An arginine on a β-strand, set between an aspartate-bearing strand and a proline-rich loop, marked the site on the target, a DUF2653 family protein from Neobacillus cucumis. The binder was a 125-residue nanobody, numbered sequentially along its chain. All structures and binding outcomes described here came from computation, and none was measured.

Target sequence: MEMLFNQFDVIDGICVGVATREQIHTEGIDVDLTFHPDFGIGASVRIPHRPLPERLGEQDIKDSIAIYLRDYHNFHPDHLIIDLTFLEPTKTFGASIKVG

Starting nanobody: QVQLQESGGGLVQAGGSLRLSCAASGRTFGIEDMGWFRKAPGKEREFVAAINLKDGTTYYADSVKGRFAFSRDNAKNTVYLQMNSLKPEDTAVYYCVAVVVFRDGGVILDFDDYWGQGTQVTVSS

This is the structural model for those sequences.
Amino acid sequence: MEMLFNQFDVIDGICVGVATREQIHTEGIDVDLTFHPDFGIGASVRIPHRPLPERLGEQDIKDSIAIYLRDYHNFHPDHLIIDLTFLEPTKTFGASIKVG
Amino acid sequence: QVQLQESGGGLVQAGGSLRLSCAASGRTFGIEDMGWFRKAPGKEREFVAAINLKDGTTYYADSVKGRFAFSRDNAKNTVYLQMNSLKPEDTAVYYCVAVVVFRDGGVILDFDDYWGQGTQVTVSS
């Protein structure tokens, strides 16, 4: 089975993952996805009451999506294969999640 | 590269006022946030005040709310920290910080924070 995440789904996953790590609600967490030619897909995350953005790498994002799927959709995180995507012509982000 | 130059520090008696300035120069395109942090001897660096330059929202640490005021001069790429009702516990080196965002076609390629050299503020009893 394969699930396709659009950009907003990826951002929601990051918000949930960061909120879980920080033990806060998702409200006020602000996420911007990034693409670096050498380092790939990442994110800039702003957490309430912290003025400087935090950098997340590709694996941090995948881990956050796994938490999101576990907590909101009852998926077992150890069975997920998550691939982040960036389409340069349209500059759009997404993810492909495969179970099994 | 962004260079940040702080000024306006010095010695002041408790209850007094100082105004810090931070001038940004070099590649200032892409600065999206500016702010102030401070470091006192034996303490970790702590947040003081910041502004989001895209929407004008300002943020203050609880310890300085009502006493410090952030402002900016867009024409000069300069931000200011007006410090009133100064206390001995405000004694610290004050650092300006800028967050620079690098974009291509609206996509963030990278972001980084740049720090000034600091300016000493000493508040005597």

Each variant was made from, and compared with, the best design so far, called the working design.

## Variant 1: Asp104Val + Phe111Ser

The model suggested that Asp104Val + Phe111Ser left affinity far lower. In the binder's CDR3, Asp104 had only grazed target Lys91, whereas Phe111 had packed against target Ser44, Pro53 and Arg55 and hydrogen-bonded to Arg55 through its backbone. The variant could not be placed reliably. Losing the ring was the likelier cause, although neither mutation was tested alone.

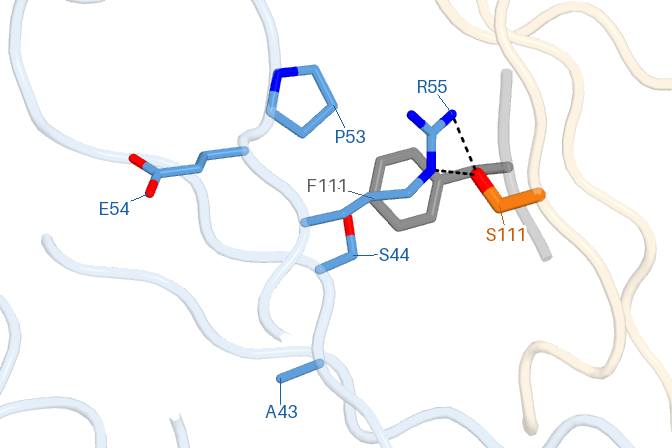
Phe111Ser near target Ser44, Pro53 and Arg55, with the old side chain gray, the new one orange and target residues blue. The close-ups each come from a single predicted structure, whose polar contacts are dashed; the text goes by what most predictions agree on, which may be fewer bonds.

## Variant 2: Ile108Tyr

The Ile108Tyr variant was expected to bind more weakly. CDR3 Ile108 had rested on target Asp32 and Thr34, with a backbone-to-backbone hydrogen bond to Phe35. No dependable binding mode emerged with tyrosine, whose bulk may have suited this strand contact less well.

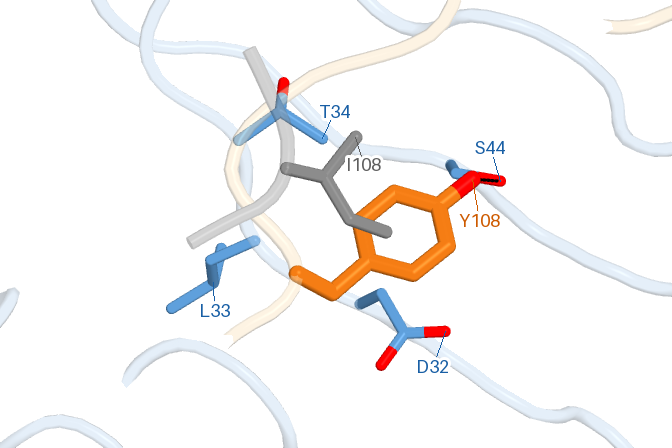
Ile108Tyr beside target Asp32, Thr34 and Ser44.

## Variant 3: Asp110Phe + Phe111Asn

Bearing Asp110Phe + Phe111Asn, the nanobody was predicted to bind far less strongly. CDR3 Asp110 had lain against target His36 and formed a salt bridge with Arg55. The pair removed both that charge and the neighboring Phe111 ring, and no clear complex resulted.

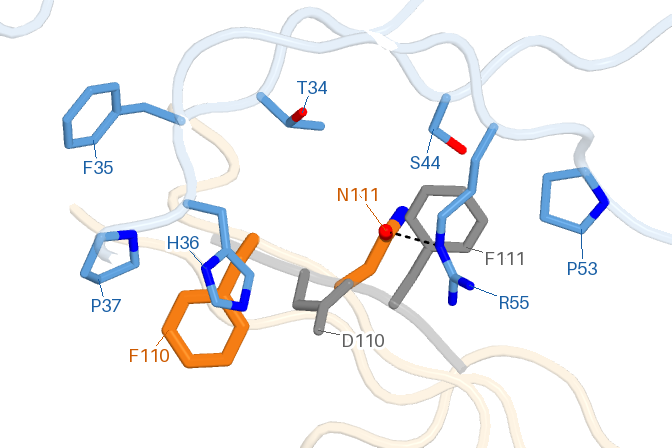
Asp110Phe + Phe111Asn near target His36, Pro53 and Arg55.

## Variant 4: Asp33Gln + Phe111Tyr

Asp33Gln + Phe111Tyr was computed to be highly unfavorable. CDR1 Asp33 had formed a salt bridge with target Arg46, which neutral glutamine could not replace, while tyrosine added a hydroxyl to the closely packed ring at 111. The binder's position became uncertain, and the two effects could not be separated.

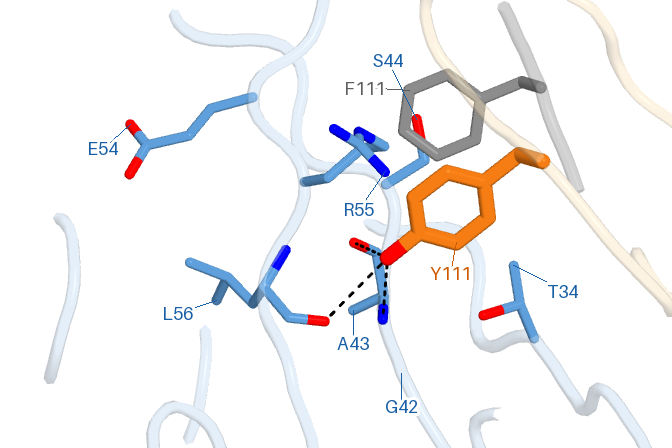
Phe111Tyr among target Thr34, Ser44 and Arg55.

## Variant 5: Ala50Val

With Ala50Val, the nanobody ended up a stronger predicted binder. CDR2 Ala50 had scarcely reached target Pro51, whereas valine packed against it. The two extra methyl groups probably filled a gap beside the nonpolar proline ring. Val50 joined the working design.

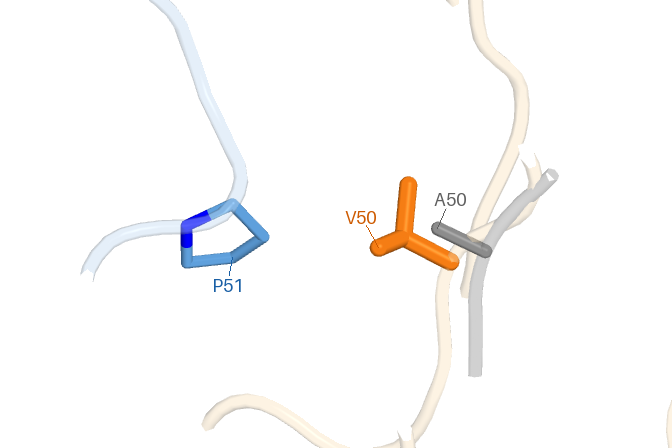
Ala50Val next to target Pro51.

## Variant 6: Asp110Phe

There was reason to expect that Asp110Phe alone made binding weaker. The salt bridge to target Arg55 disappeared, and the ring only brushed His36 and Arg55. Binder Leu109 gained packing on His36, which apparently did not make up for the lost charge pair.

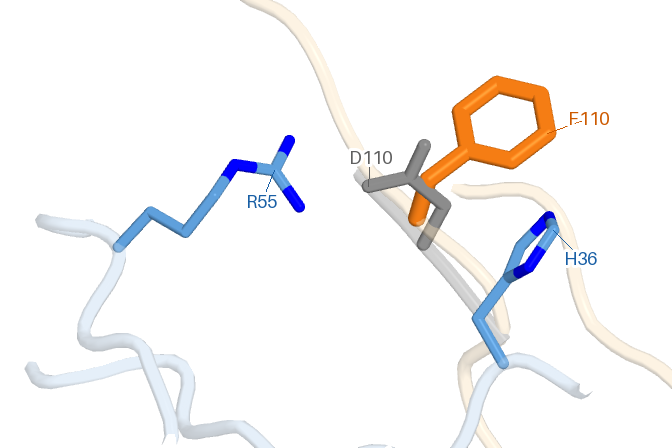
Asp110Phe with target His36 and Arg55.

## Variant 7: Asp110Leu

The model suggested that Asp110Leu lowered affinity greatly, and it gave no reliable complex. Leucine resembles aspartate in shape but cannot pair with target Arg55. Together with the phenylalanine result, this implied that position 110 depended on its carboxylate.

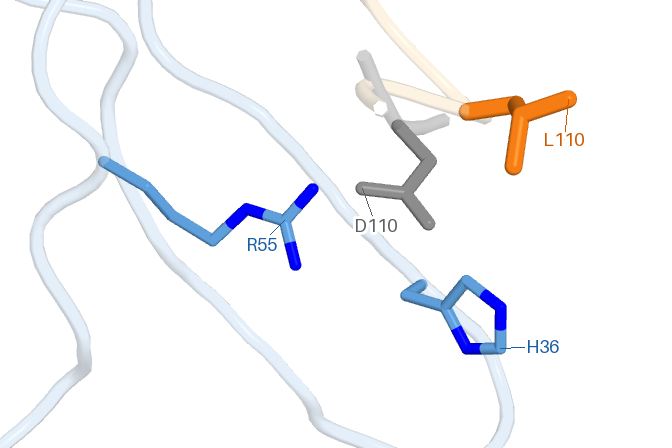
Asp110Leu with target His36 and Arg55.

## Variant 8: Asn52Arg

The Asn52Arg variant was expected to bind more strongly. CDR2 Asn52 had made no lasting contact, whereas the longer arginine packed against target Arg46. Guanidinium groups can stack despite their like charges, so the added contact may have outweighed repulsion in this background. Arg52 was carried forward.

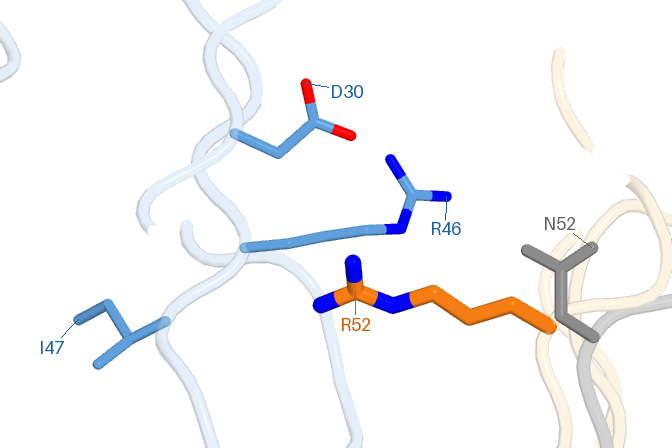
Asn52Arg near target Asp30, Arg46 and Ile47.

## Variant 9: Asp33Tyr

Carrying Asp33Tyr, the nanobody was predicted to bind far less strongly. The salt bridge to target Arg46 was no longer possible, and no trustworthy placement was found. This single mutation suggested that an aromatic ring could not stand in for the acid.

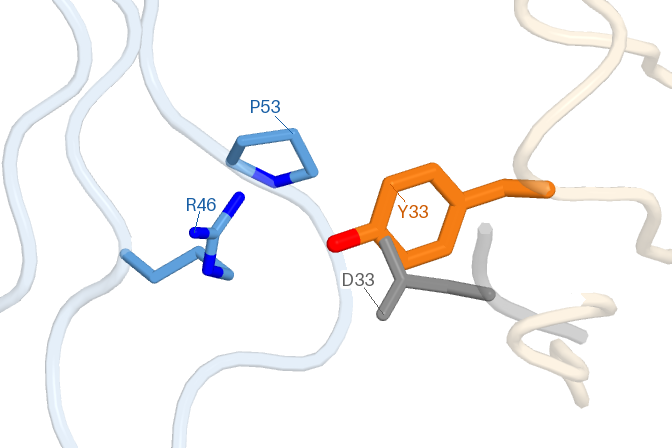
Asp33Tyr near target Arg46 and Pro53.

## Variant 10: Gly30Ser + Glu32Asp

Gly30Ser + Glu32Asp was computed to be favorable. In CDR1, neither glycine nor serine at 30 held a contact. Binder Glu32 had only skimmed target Arg46, but the shorter aspartate formed a salt bridge with it, despite lying near the target's own Asp32. Binder Asp33 also gained packing on Arg46, and binder Lys54 paired with target Asp30. This richer charge network plausibly explained the gain, although neither mutation was isolated. Both entered the working design.

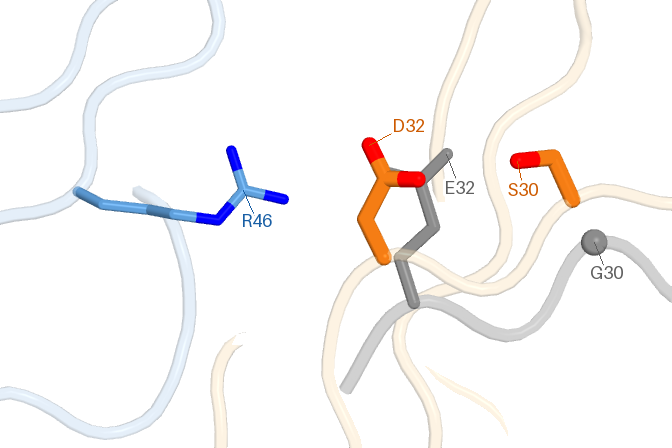
Gly30Ser + Glu32Asp with target Arg46.

## Variant 11: Val99Ile + Phe102Ile

With Val99Ile + Phe102Ile, the nanobody became a far weaker predicted binder. In CDR3, Val99 had packed on target Pro53, and isoleucine reached Leu52 as well. Position 102 held no contact before or after. Binder Arg52 gained a salt bridge to target Asp30, but binder Asp33 and Tyr59 lost their packing on Arg46 and Pro48, respectively.

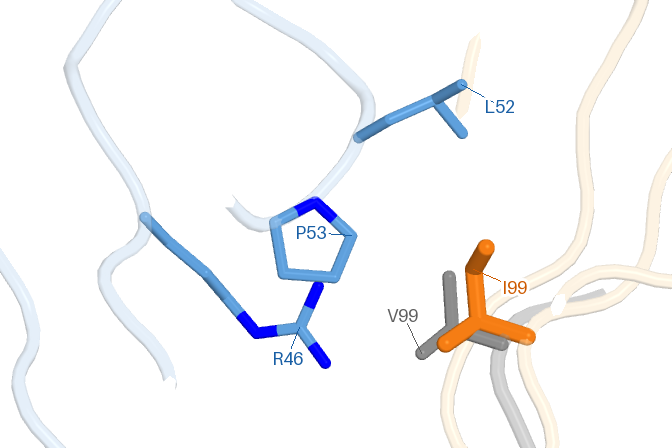
Val99Ile near target Arg46, Leu52 and Pro53.

## Variant 12: Phe102Ile

There was reason to expect that Phe102Ile alone made binding far weaker. Neither side chain had a persistent target contact, so direct interactions did not explain the result. Binder Arg52 again paired with target Asp30, while binder Asp33 and Val50 lost their packing on Arg46 and Pro51. Phe102 may have supported the shape of CDR3. This mutation could account for the preceding loss, leaving the effect of Val99Ile unresolved.

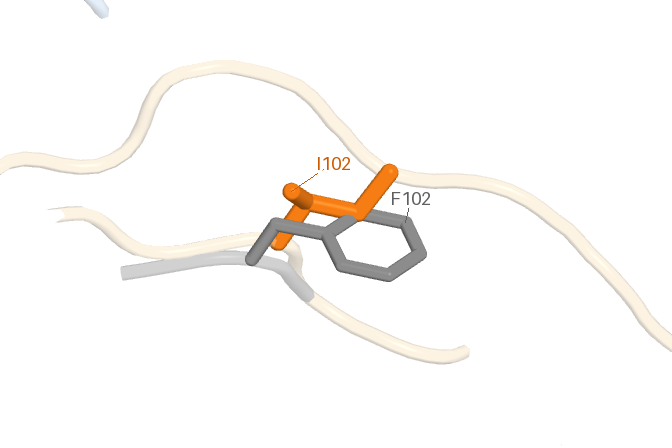
Phe102Ile, with no target residue close enough to be drawn.

## Variant 13: Arg52Asn

The model suggested that the reversion Arg52Asn left affinity about where it was. In the working design, Arg52 packed on target Arg46 and hydrogen-bonded to the Gly28 backbone, whereas asparagine merely grazed Arg46. Binder Lys54 switched from target Asp30 to Asp32, nearing Arg46, and binder Asp33 and Tyr59 lost packing. The earlier advantage of arginine thus seemed to depend on background, perhaps fading once CDR1 had changed. Arg52 was retained.

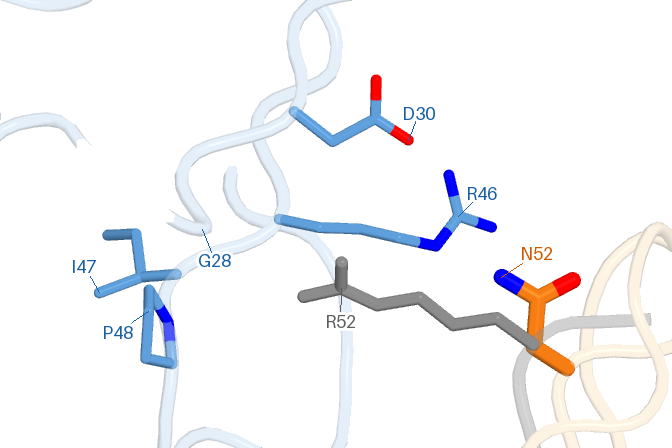
Arg52Asn near target Gly28, Asp30 and Arg46.

## Variant 14: Arg52Glu + Ile108Tyr

The Arg52Glu + Ile108Tyr variant was expected to bind far more weakly. Although opposite in charge to target Arg46, Glu52 hardly met it, and the Gly28 bond was lost. Tyr108 kept the isoleucine's contacts and added target Ser44, while binder Leu109 and Phe111 gained His36 and Glu54. However, binder Asp32 lost its salt bridge to Arg46, and Asp33 its packing there. A third acid may have disturbed this cluster, but Ile108Tyr had already been unfavorable alone, so the cause remained ambiguous.

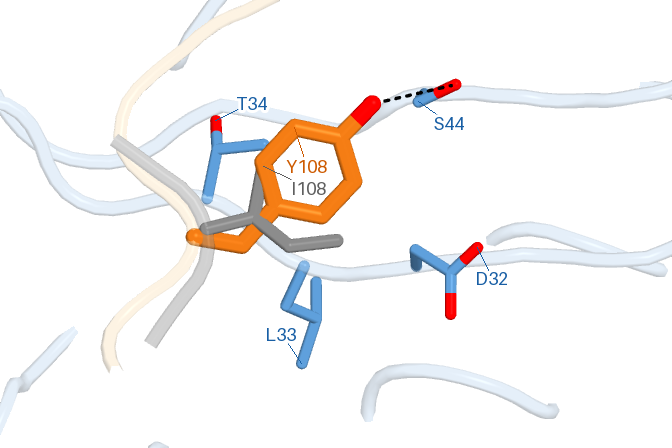
Ile108Tyr beside target Asp32, Thr34 and Ser44.

## Variant 15: Ile108Asn

Bearing Ile108Asn, the nanobody was predicted to bind less strongly. Asparagine kept the backbone bond to target Phe35 and the packing on Thr34 but lost target Asp32. Binder Asp33 and Tyr59 also lost packing. With tyrosine disfavored too, this position appeared to prefer a medium-sized aliphatic side chain.

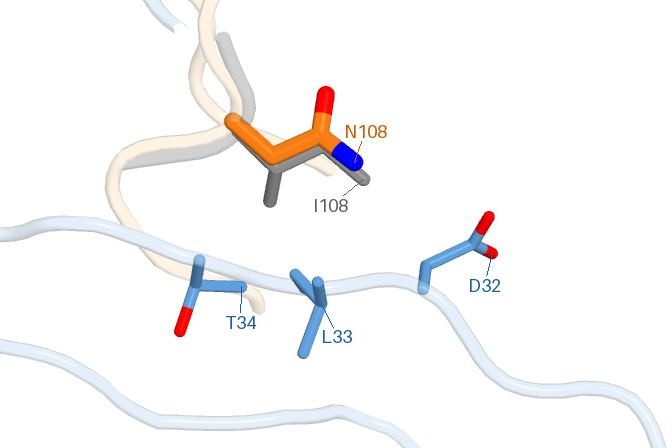
Ile108Asn beside target Asp32 and Thr34.

## Variant 16: Asp113Gly

Asp113Gly was computed to be unfavorable. CDR3 Asp113 had packed against target Leu52, and glycine made no stable contact. The missing side chain, and possibly a more flexible loop, offered a reasonable explanation.

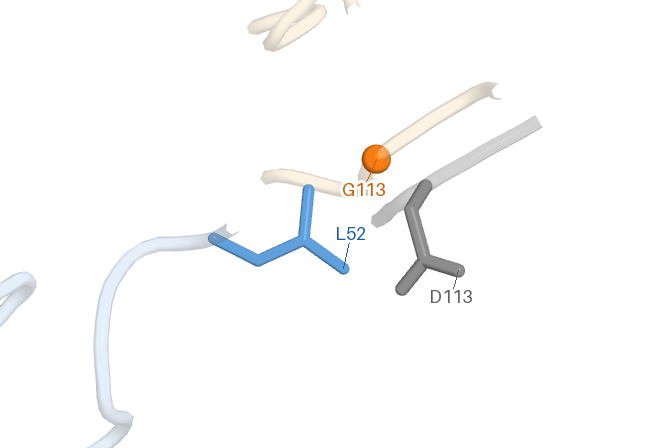
Asp113Gly near target Leu52.

## Final design and site preferences

The best design overall was variant 10, carrying Gly30Ser + Glu32Asp + Ala50Val + Asn52Arg. It was predicted to bind far better than the starting nanobody, with moderate confidence in the modelled interface.

Final nanobody: QVQLQESGGGLVQAGGSLRLSCAASGRTFSIDDMGWFRKAPGKEREFVAVIRLKDGTTYYADSVKGRFAFSRDNAKNTVYLQMNSLKPEDTAVYYCVAVVVFRDGGVILDFDDYWGQGTQVTVSS

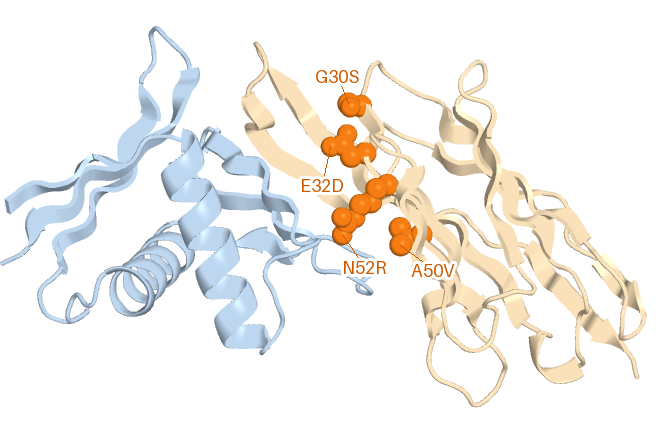
The final complex, with the target pale blue, the binder pale orange and side chains that differ from the start as orange spheres.

The predictions favored acids facing the target's two arginines: binder Asp32 and Asp33 at Arg46, and Asp110 at Arg55. They also favored nonpolar packing on the proline-rich loop, with Val50 joining binder Phe37 and Phe47 at Pro51 and Val99 resting on Pro53. Along the strands, Ile108 was preferred beside target Thr34. Phe111 lay against Ser44, Pro53 and Arg55, although it was only ever replaced alongside other mutations. Position 52 accepted arginine or asparagine in the final background.

The predictions argued against uncharged replacements at binder positions 33 and 110, bulky aromatic or small polar residues at 108, and removing the side chain at 113. They also disfavored exchanging Phe102 for isoleucine, even though that residue made no steady contact with the target.